# Reading an antibody interface on a Ly-9-like antigen

The binder covers a patch of strands and adjoining loops where exposed hydrophobic side chains lie among acidic and polar ones. The target is the T-lymphocyte surface antigen Ly-9-like protein from Perciformes, and the binder is an antibody Fv. All structures and binding effects here come from computer prediction, with none measured at the bench.

Target sequence: MEKLTGFLLLLAALNFALAQDEVTPTYFKDGGELTLDVRPPPPEPLYNILWIINGNLVAEWIKDQVTGSVLVPLTYYRPFNGRTTLDVTTGRLVINNMTKADMGLYSVEVNNKVQNERYNAVLMKEVPQPEVVAPETCSPALDNCTLTCDADTTDAGPVTYSWKMGDGEWKESGKEMTITCRIKNPVSEKESTP

Starting heavy and light chains: VH: QVQLQESGPGLVKPSETLSLTCAVSGYSISGGYSLGWIRQPPGKGLEWIGSIYHSRIIHYNPSLKSRVTISVDTSKNQFSLKLSSVTAADTAVYYCAGGRGFGLRYDNWGQGTLVTVSS VL: QSVLTQPPSVSAAPGQKVTISCSGSSSNLEFSGFSWYQQLPGTAPKLLIYDDDKRPSGIPDRFSGSKSGTSATLGITGLQTGDEADYYCGTEDSSNTLVFGGGTKLEIK

Backbone model:
Amino acid sequence: MEKLTGFLLLLAALNFALAQDEVTPTYFKDGGELTLDVRPPPPEPLYNILWIINGNLVAEWIKDQVTGSVLVPLTYYRPFNGRTTLDVTTGRLVINNMTKADMGLYSVEVNNKVQNERYNAVLMKEVPQPEVVAPETCSPALDNCTLTCDADTTDAGPVTYSWKMGDGEWKESGKEMTITCRIKNPVSEKESTP
Amino acid sequence: QVQLQESGPGLVKPSETLSLTCAVSGYSISGGYSLGWIRQPPGKGLEWIGSIYHSRIIHYNPSLKSRVTISVDTSKNQFSLKLSSVTAADTAVYYCAGGRGFGLRYDNWGQGTLVTVSS
Amino acid sequence: QSVLTQPPSVSAAPGQKVTISCSGSSSNLEFSGFSWYQQLPGTAPKLLIYDDDKRPSGIPDRFSGSKSGTSATLGITGLQTGDEADYYCGTEDSSNTLVFGGGTKLEIK
């Protein structure tokens, strides 16, 4: 009881003192690429870098700060080995062939300092092919005819809708407008045929 | 030269908490170093208890996870084991071990300390 | 949780060669690096091989290691009476759990 109470008080104090840790949502599609940067860029050359997801190592590289000798060579950890690269100059991490199992909270330590910005990697489905549909009651005799950008966006949300007339500019609007529509999420976009 | 030395009580009563400390000299435990606790019941094989890497990343043996806590004191270059609710089955020689880099490359071992769980 | 299986004992004459096997039970071990430890009676284990086939400084080249899939092999040539010990394989699985084999007693006859 006392240890748990003290631990909870410490956690509360750390959260208050650390205030405004930044968690950036970062979206990827199944089989896609994830790129994470160290932000802000470190002001000094890097001598150690550790990327971590949910408390586990993704990649690391560690030099002795004084001698410059490599203590831990550039190493990638399962399941990221074979599809991940770390740029030891910038700290940039690139992971290919992302899957649902790769979702989670990514963080980085550079030069013995855990960075405040963290990335929540979340899988998102590509938007479906939309169709412009009109009710059968549409006719030239009516002043207006409401068109719908019809698509099943289950598990692809949140989405935004845009419309254009012919080769005109795209205008963001609701789900209903004229002629050609585009549905977009952070990882994909698709247009209807006119 | 890296050296490791276990310390702590050699006798623990059933249901109490086993507590050990490992002092590390010759290398900073914050410098990409793996530290682990391994135990060996008399006449039996090695069992990994848990590890800490770079003083930040902790993993536990799933069979012991509910009872084990590993912690570190970087100012003293030490790490510790607590194993709660012990029984006679926890009687063993307890080793601390370490090596550079993540993973099972323990090239430095303490001498081991026998901990007996008995009434 | 992964399991590593070793024969309980092997024996050979001085000057001969022996191999000790370590068989992994899980695909979680496919990309893991294997280590081998020697434990002389009454002593702490000593690292012989790490990362499948690498020797620490001071380990003679008559000790060798290899890996095939989820299994590993320790080879010892030019056997000496001082090689009589228990030998443990170990690895880290894909969930970062370290596991040791059950150990193999080497008898020099």

Numbering runs sequentially along each chain. Binder residues are marked heavy or light; all others are the target's.

At the start, heavy Y53, heavy I57 and heavy F102 gather around L57. Heavy Y53 also hydrogen-bonds to E60, heavy H59 bonds to N56, and heavy H54 and heavy R56 engage E109. Each round mutates the best design so far and is judged against it.

## CDR-H3 and its neighbours

Heavy G101 grazes V72, so what happens with heavy G101S? The mutation is predicted to weaken binding sharply, and it is dropped. No reliable bound arrangement emerges. The loop may need glycine's backbone freedom, or may lack room for a side chain.

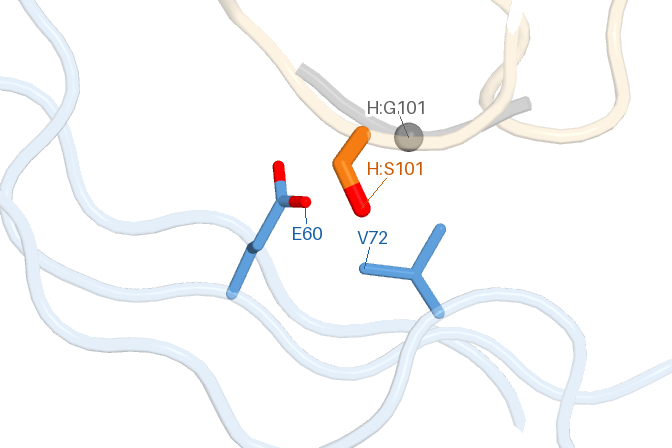
Heavy G101S near E60 and V72, with the old side chain gray, the new one orange and target residues blue. Only one of the repeated predictions is pictured each time, with dashes for its possible hydrogen bonds; the text follows the consensus of the predictions, so the two can differ.

What about heavy G103S, at a glycine with no lasting target contact? This is predicted to strengthen binding and is carried forward. The serine only brushes Y77, but the backbone of heavy F102 gains hydrogen bonds to E60 and Y77, while heavy R56 loses its packing against E109. Serine probably favors a loop shape that presents the neighbouring backbone to the target.

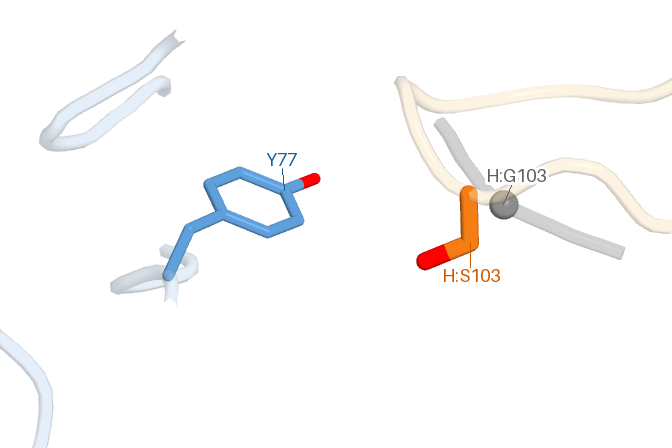
Heavy G103S beside Y77.

Heavy F102 makes those backbone bonds and rests on L57 and Y77. What does the added hydroxyl of heavy F102Y do? Predicted binding is essentially unchanged, so phenylalanine stays. Tyrosine keeps the packing and bonds to N56 and the L57 backbone, but its own backbone bond to Y77 disappears. The gains and the loss may cancel.

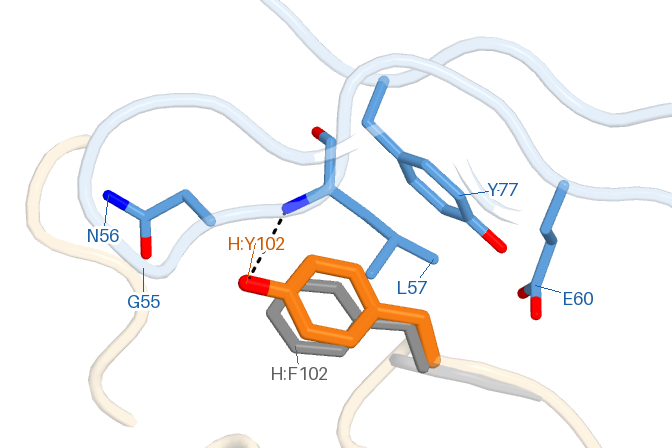
Heavy F102Y among G55, N56, L57, E60 and Y77.

How does heavy G31N, at a glycine skimming I62 and L71, fare with heavy Y106F, which lies off the contact surface? The pair is predicted to weaken binding and is set aside. The asparagine settles against L71 and heavy F106 stays clear of the target, while heavy F102 loses its backbone bond to E60. That loss could matter, but it cannot be traced to either mutation.

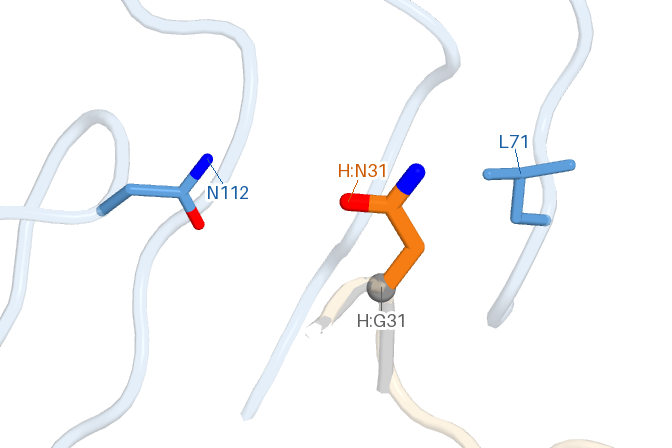
Heavy G31N with L71 and N112.

Heavy G32 lightly touches I62 and V72, heavy F102 lies on L57 and Y77, and heavy S103 brushes Y77. What follows from heavy G32E, F102L and S103I together? A large loss of binding is predicted, and the set is discarded. The complex cannot be modelled with confidence. Crowding by the glutamate, loss of the aromatic ring and a reshaped loop are all possible causes.

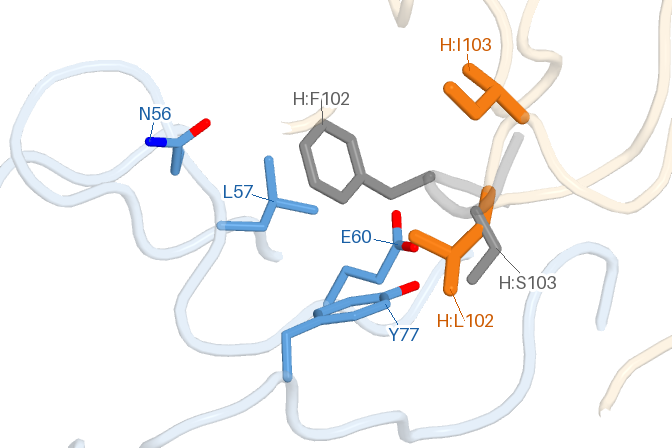
Heavy F102L and S103I overlaid on the earlier design's pose, with N56, L57, E60 and Y77.

What if heavy F102Y, at the ring on L57 and Y77, comes with heavy L104Q and light F31W? Heavy L104 has no steady partner, and light F31 leans on R78. The combination is predicted to strengthen binding and becomes the best design so far. Heavy Y102 bonds to N56, keeping the packing and the backbone bond to E60, though not the one to Y77. Heavy Q104 stays off the target. Light W31 only grazes R78, but the light E30 backbone now bonds to that arginine. Since tyrosine alone made little difference, its companions probably contribute.

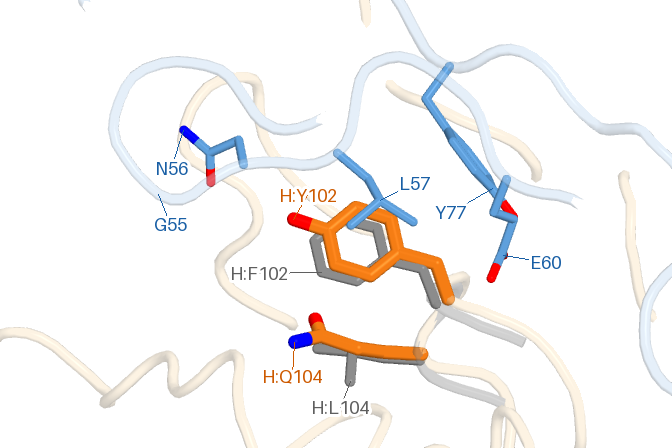
Heavy F102Y and L104Q with G55, N56, L57, E60 and Y77.

How do heavy G32D and Y102I perform, replacing the glycine by I62 and V72 and the tyrosine that spans N56, L57, E60 and Y77? They are predicted to weaken binding greatly and are not kept. No dependable pose is found. Aspartate brings charge toward hydrophobic residues, and isoleucine lacks tyrosine's flat face and hydroxyl; either could be responsible.

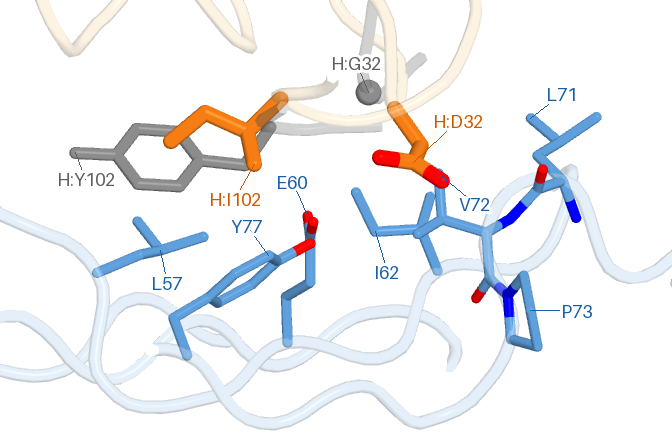
Heavy Y102I and G32D overlaid on the earlier design's pose, with L57, E60, I62, L71, V72, P73 and Y77.

Heavy G101 now lies lightly against E60 and V72. What does the rigid ring of heavy G101P bring? Predicted binding falls steeply, so glycine remains. As with serine, the binder finds no convincing placement. These very different replacements together suggest a need for glycine's small size or unusual backbone angles.

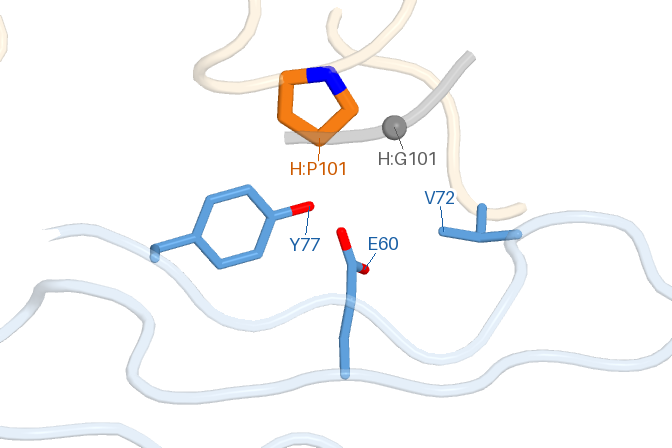
Heavy G101P overlaid on the earlier design's pose, with E60, V72 and Y77.

## CDR-H2 and the surrounding loops

Heavy R56 forms a salt bridge with E109 and lies against V114, heavy R100 skims L71, and heavy Y102 covers L57 and Y77. What comes of heavy R56K, R100Y and Y102V? This set is predicted to weaken binding severely and is abandoned. Its bound position is too uncertain to read contacts from. Lysine keeps the charge but loses arginine's broad bonding group, and valine covers less surface than tyrosine, yet no single cause can be separated out.

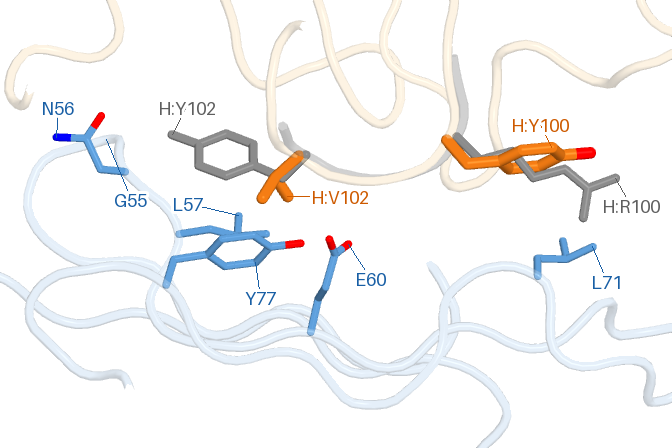
Heavy Y102V and R100Y overlaid on the earlier design's pose, with G55, N56, L57, E60, L71 and Y77.

Heavy H54 sits on L50 and hydrogen-bonds to E109. What does the smaller polar side chain of heavy H54S do there? It is predicted to weaken binding, and histidine is retained. Serine gives up both interactions for a faint touch on I62, and heavy Y102 loses its backbone bond to E60. Histidine's ring probably supplies both the surface to cover L50 and the reach to meet E109.

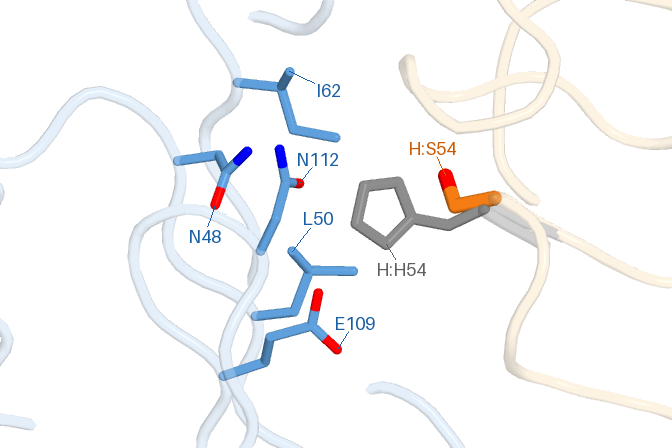
Heavy H54S with N48, L50, I62, E109 and N112.

Heavy Y53 presses on L57 and E60 and bonds to the latter. What happens when heavy Y53F accompanies heavy G32I, at the glycine near I62 and V72? Binding is predicted to weaken markedly, and neither is adopted. No trustworthy complex results. Phenylalanine removes the hydroxyl that serves E60, and isoleucine may be too bulky. Acidic and hydrophobic replacements of heavy G32 have now fared alike, hinting at limited space, though always alongside other mutations.

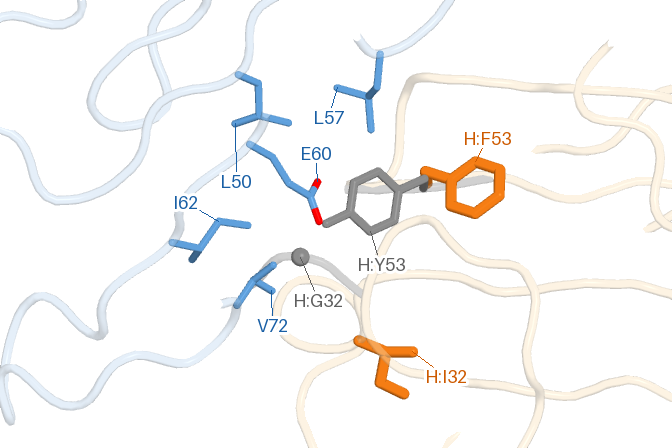
Heavy Y53F and G32I with L50, L57, E60, I62 and V72.

## CDR-H1, CDR-H3 and the light chain

Heavy Y102 bonds to N56 and E60 while covering L57 and Y77. What does reversing it with heavy Y102F do now? The reversal is predicted to weaken binding, so tyrosine stays. Phenylalanine preserves the packing but loses the bonds to N56 and E60, even as light W31 moves closer onto R78. The two rings were about equal earlier, so the hydroxyl's value seems to depend on heavy Q104, light W31 or both.

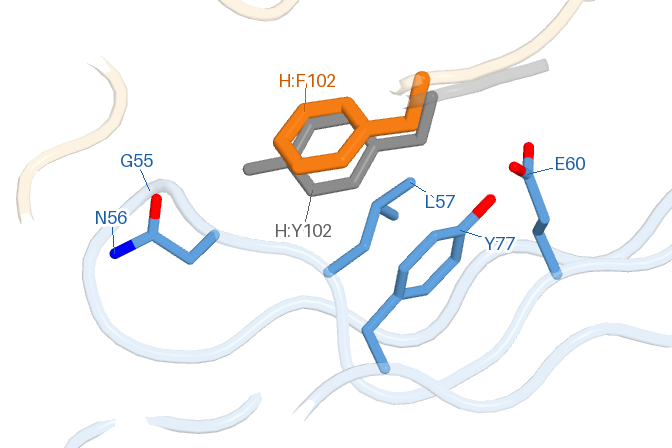
Heavy Y102F among G55, N56, L57, E60 and Y77.

Heavy Y27 just reaches L71, so what is the effect of heavy Y27M? Predicted binding holds about level, and the mutation is passed over. Methionine makes no lasting contact, while heavy R100 settles onto L71 and V72, perhaps compensating.

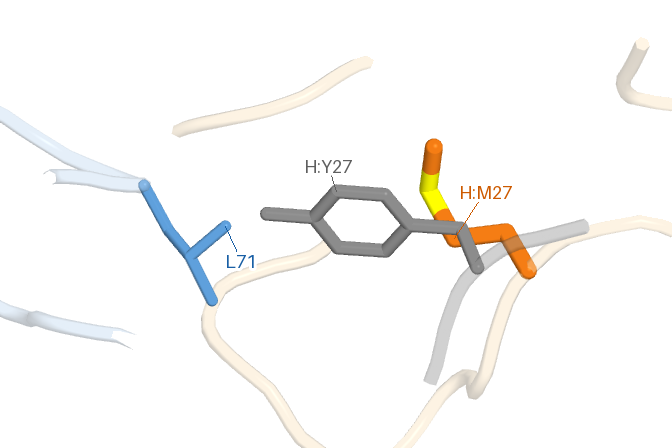
Heavy Y27M near L71.

And what of adding a charge with heavy S30D, where serine grazes N112? No appreciable change in binding is predicted, and serine remains. Aspartate touches N112 just as lightly. Heavy R56 loses its packing on V114 and light E30 its backbone bond to R78, so those contacts may be individually modest.

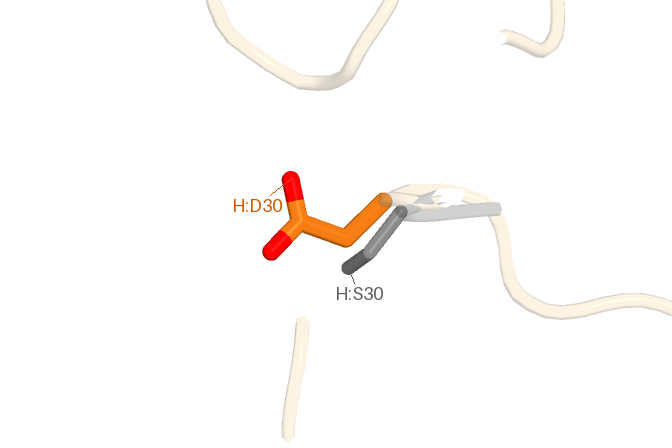
Heavy S30D, with no target residue close enough to be drawn.

How does heavy Y102M compare with the tyrosine that covers L57 and Y77 and bonds to N56 and E60? It is predicted to weaken binding heavily and is left behind. Methionine still packs on L57 and Y77, but the hydrogen bonds vanish, as does the light E30 bond to R78. Phenylalanine's smaller penalty suggests that a rigid aromatic ring offers something a flexible hydrophobic chain cannot.

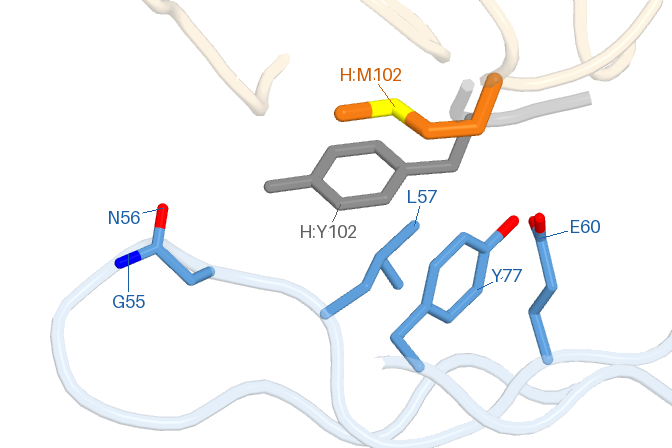
Heavy Y102M among G55, N56, L57, E60 and Y77.

Heavy G31 skims I62, L71 and V72, and light N96 hydrogen-bonds to N56. What results from heavy G31N with light N96H? Together they are predicted to strengthen binding, and both are carried forward. Heavy N31 rests on L71, light H96 keeps only a faint contact with N56, and light W31 now packs against R78 and P79. Added contact along these target loops may outweigh the lost bond. Heavy G31N also appeared in a pair that fared worse, so its own contribution is unresolved.

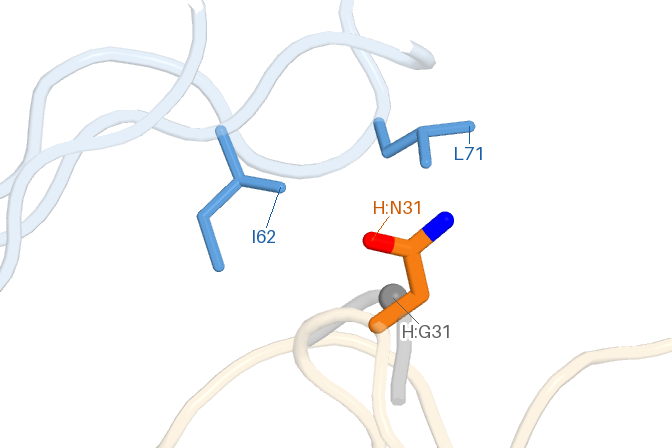
Heavy G31N beside I62 and L71.

Heavy H54 engages L50 and E109, heavy R100 now lies on L71, and heavy Y102 retains its packing and bonds. Where do heavy H54S, R100L and Y102F lead? The prediction is much weaker binding, and they are not taken up. Serine only brushes L50 and I62, leucine leaves L71, and phenylalanine packs without hydrogen bonds. The light E30 bond to R78 and light W31 packing on P79 also go. Heavy H54S and Y102F each hurt separately, so their costs may add up; the share of heavy R100L is unknown.

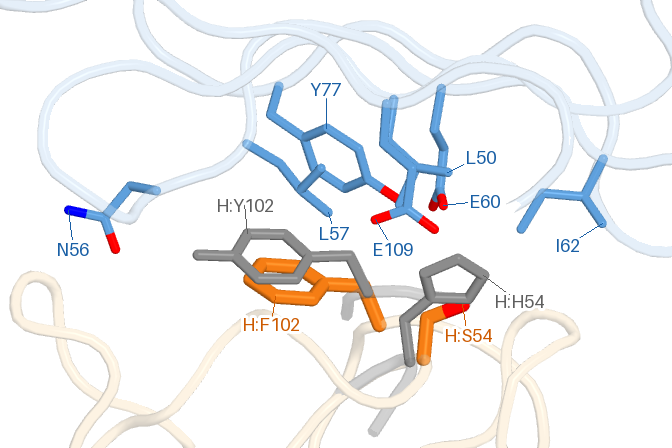
Heavy Y102F and H54S with L50, N56, L57, E60, I62, Y77 and E109.

## The whole interface

The best design overall carries heavy G31N, F102Y, G103S and L104Q with light F31W and N96H. It is predicted to bind far more strongly than the start, through a confidently modelled interface.

Final sequences: VH: QVQLQESGPGLVKPSETLSLTCAVSGYSISNGYSLGWIRQPPGKGLEWIGSIYHSRIIHYNPSLKSRVTISVDTSKNQFSLKLSSVTAADTAVYYCAGGRGYSQRYDNWGQGTLVTVSS VL: QSVLTQPPSVSAAPGQKVTISCSGSSSNLEWSGFSWYQQLPGTAPKLLIYDDDKRPSGIPDRFSGSKSGTSATLGITGLQTGDEADYYCGTEDSSHTLVFGGGTKLEIK

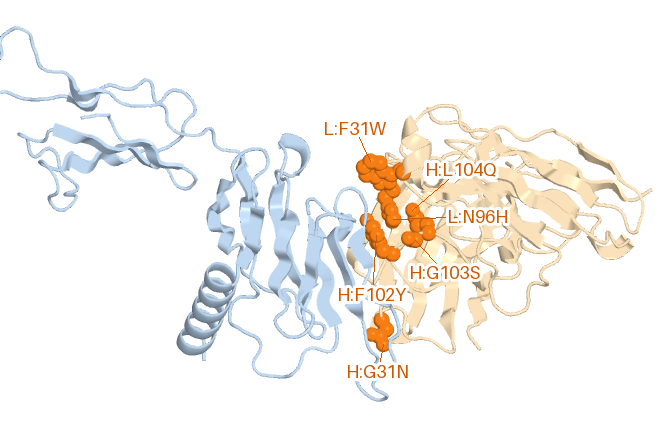
The final complex, with the target pale blue, the binder pale orange and side chains that differ from the start as orange spheres.

The predictions favor an aromatic ring at heavy 102 over L57 and Y77, preferably a tyrosine that also reaches N56 while its backbone bonds to E60. Its loop does best with glycine at heavy 101 and serine at heavy 103.

In CDR-H2, they favor histidine at heavy 54, spanning L50 and E109. The modelled interface also rests on heavy Y53 bonding to E60, positively charged heavy R56 pairing with E109, hydrophobic heavy I57 covering I52 and L57, and heavy H59 bonding to G55 and N56, although none of these is tested alone. At the edges, heavy Y27, N31 and R100 gather on L71, while light W31 covers R78 and P79, and its backbone and that of light E30 bond to R78.

The predictions argue against replacing heavy G101, shrinking heavy H54 or putting an aliphatic side chain at heavy 102. Less directly, they caution against enlarging heavy G32. Heavy 27 and 30 appear more tolerant of change.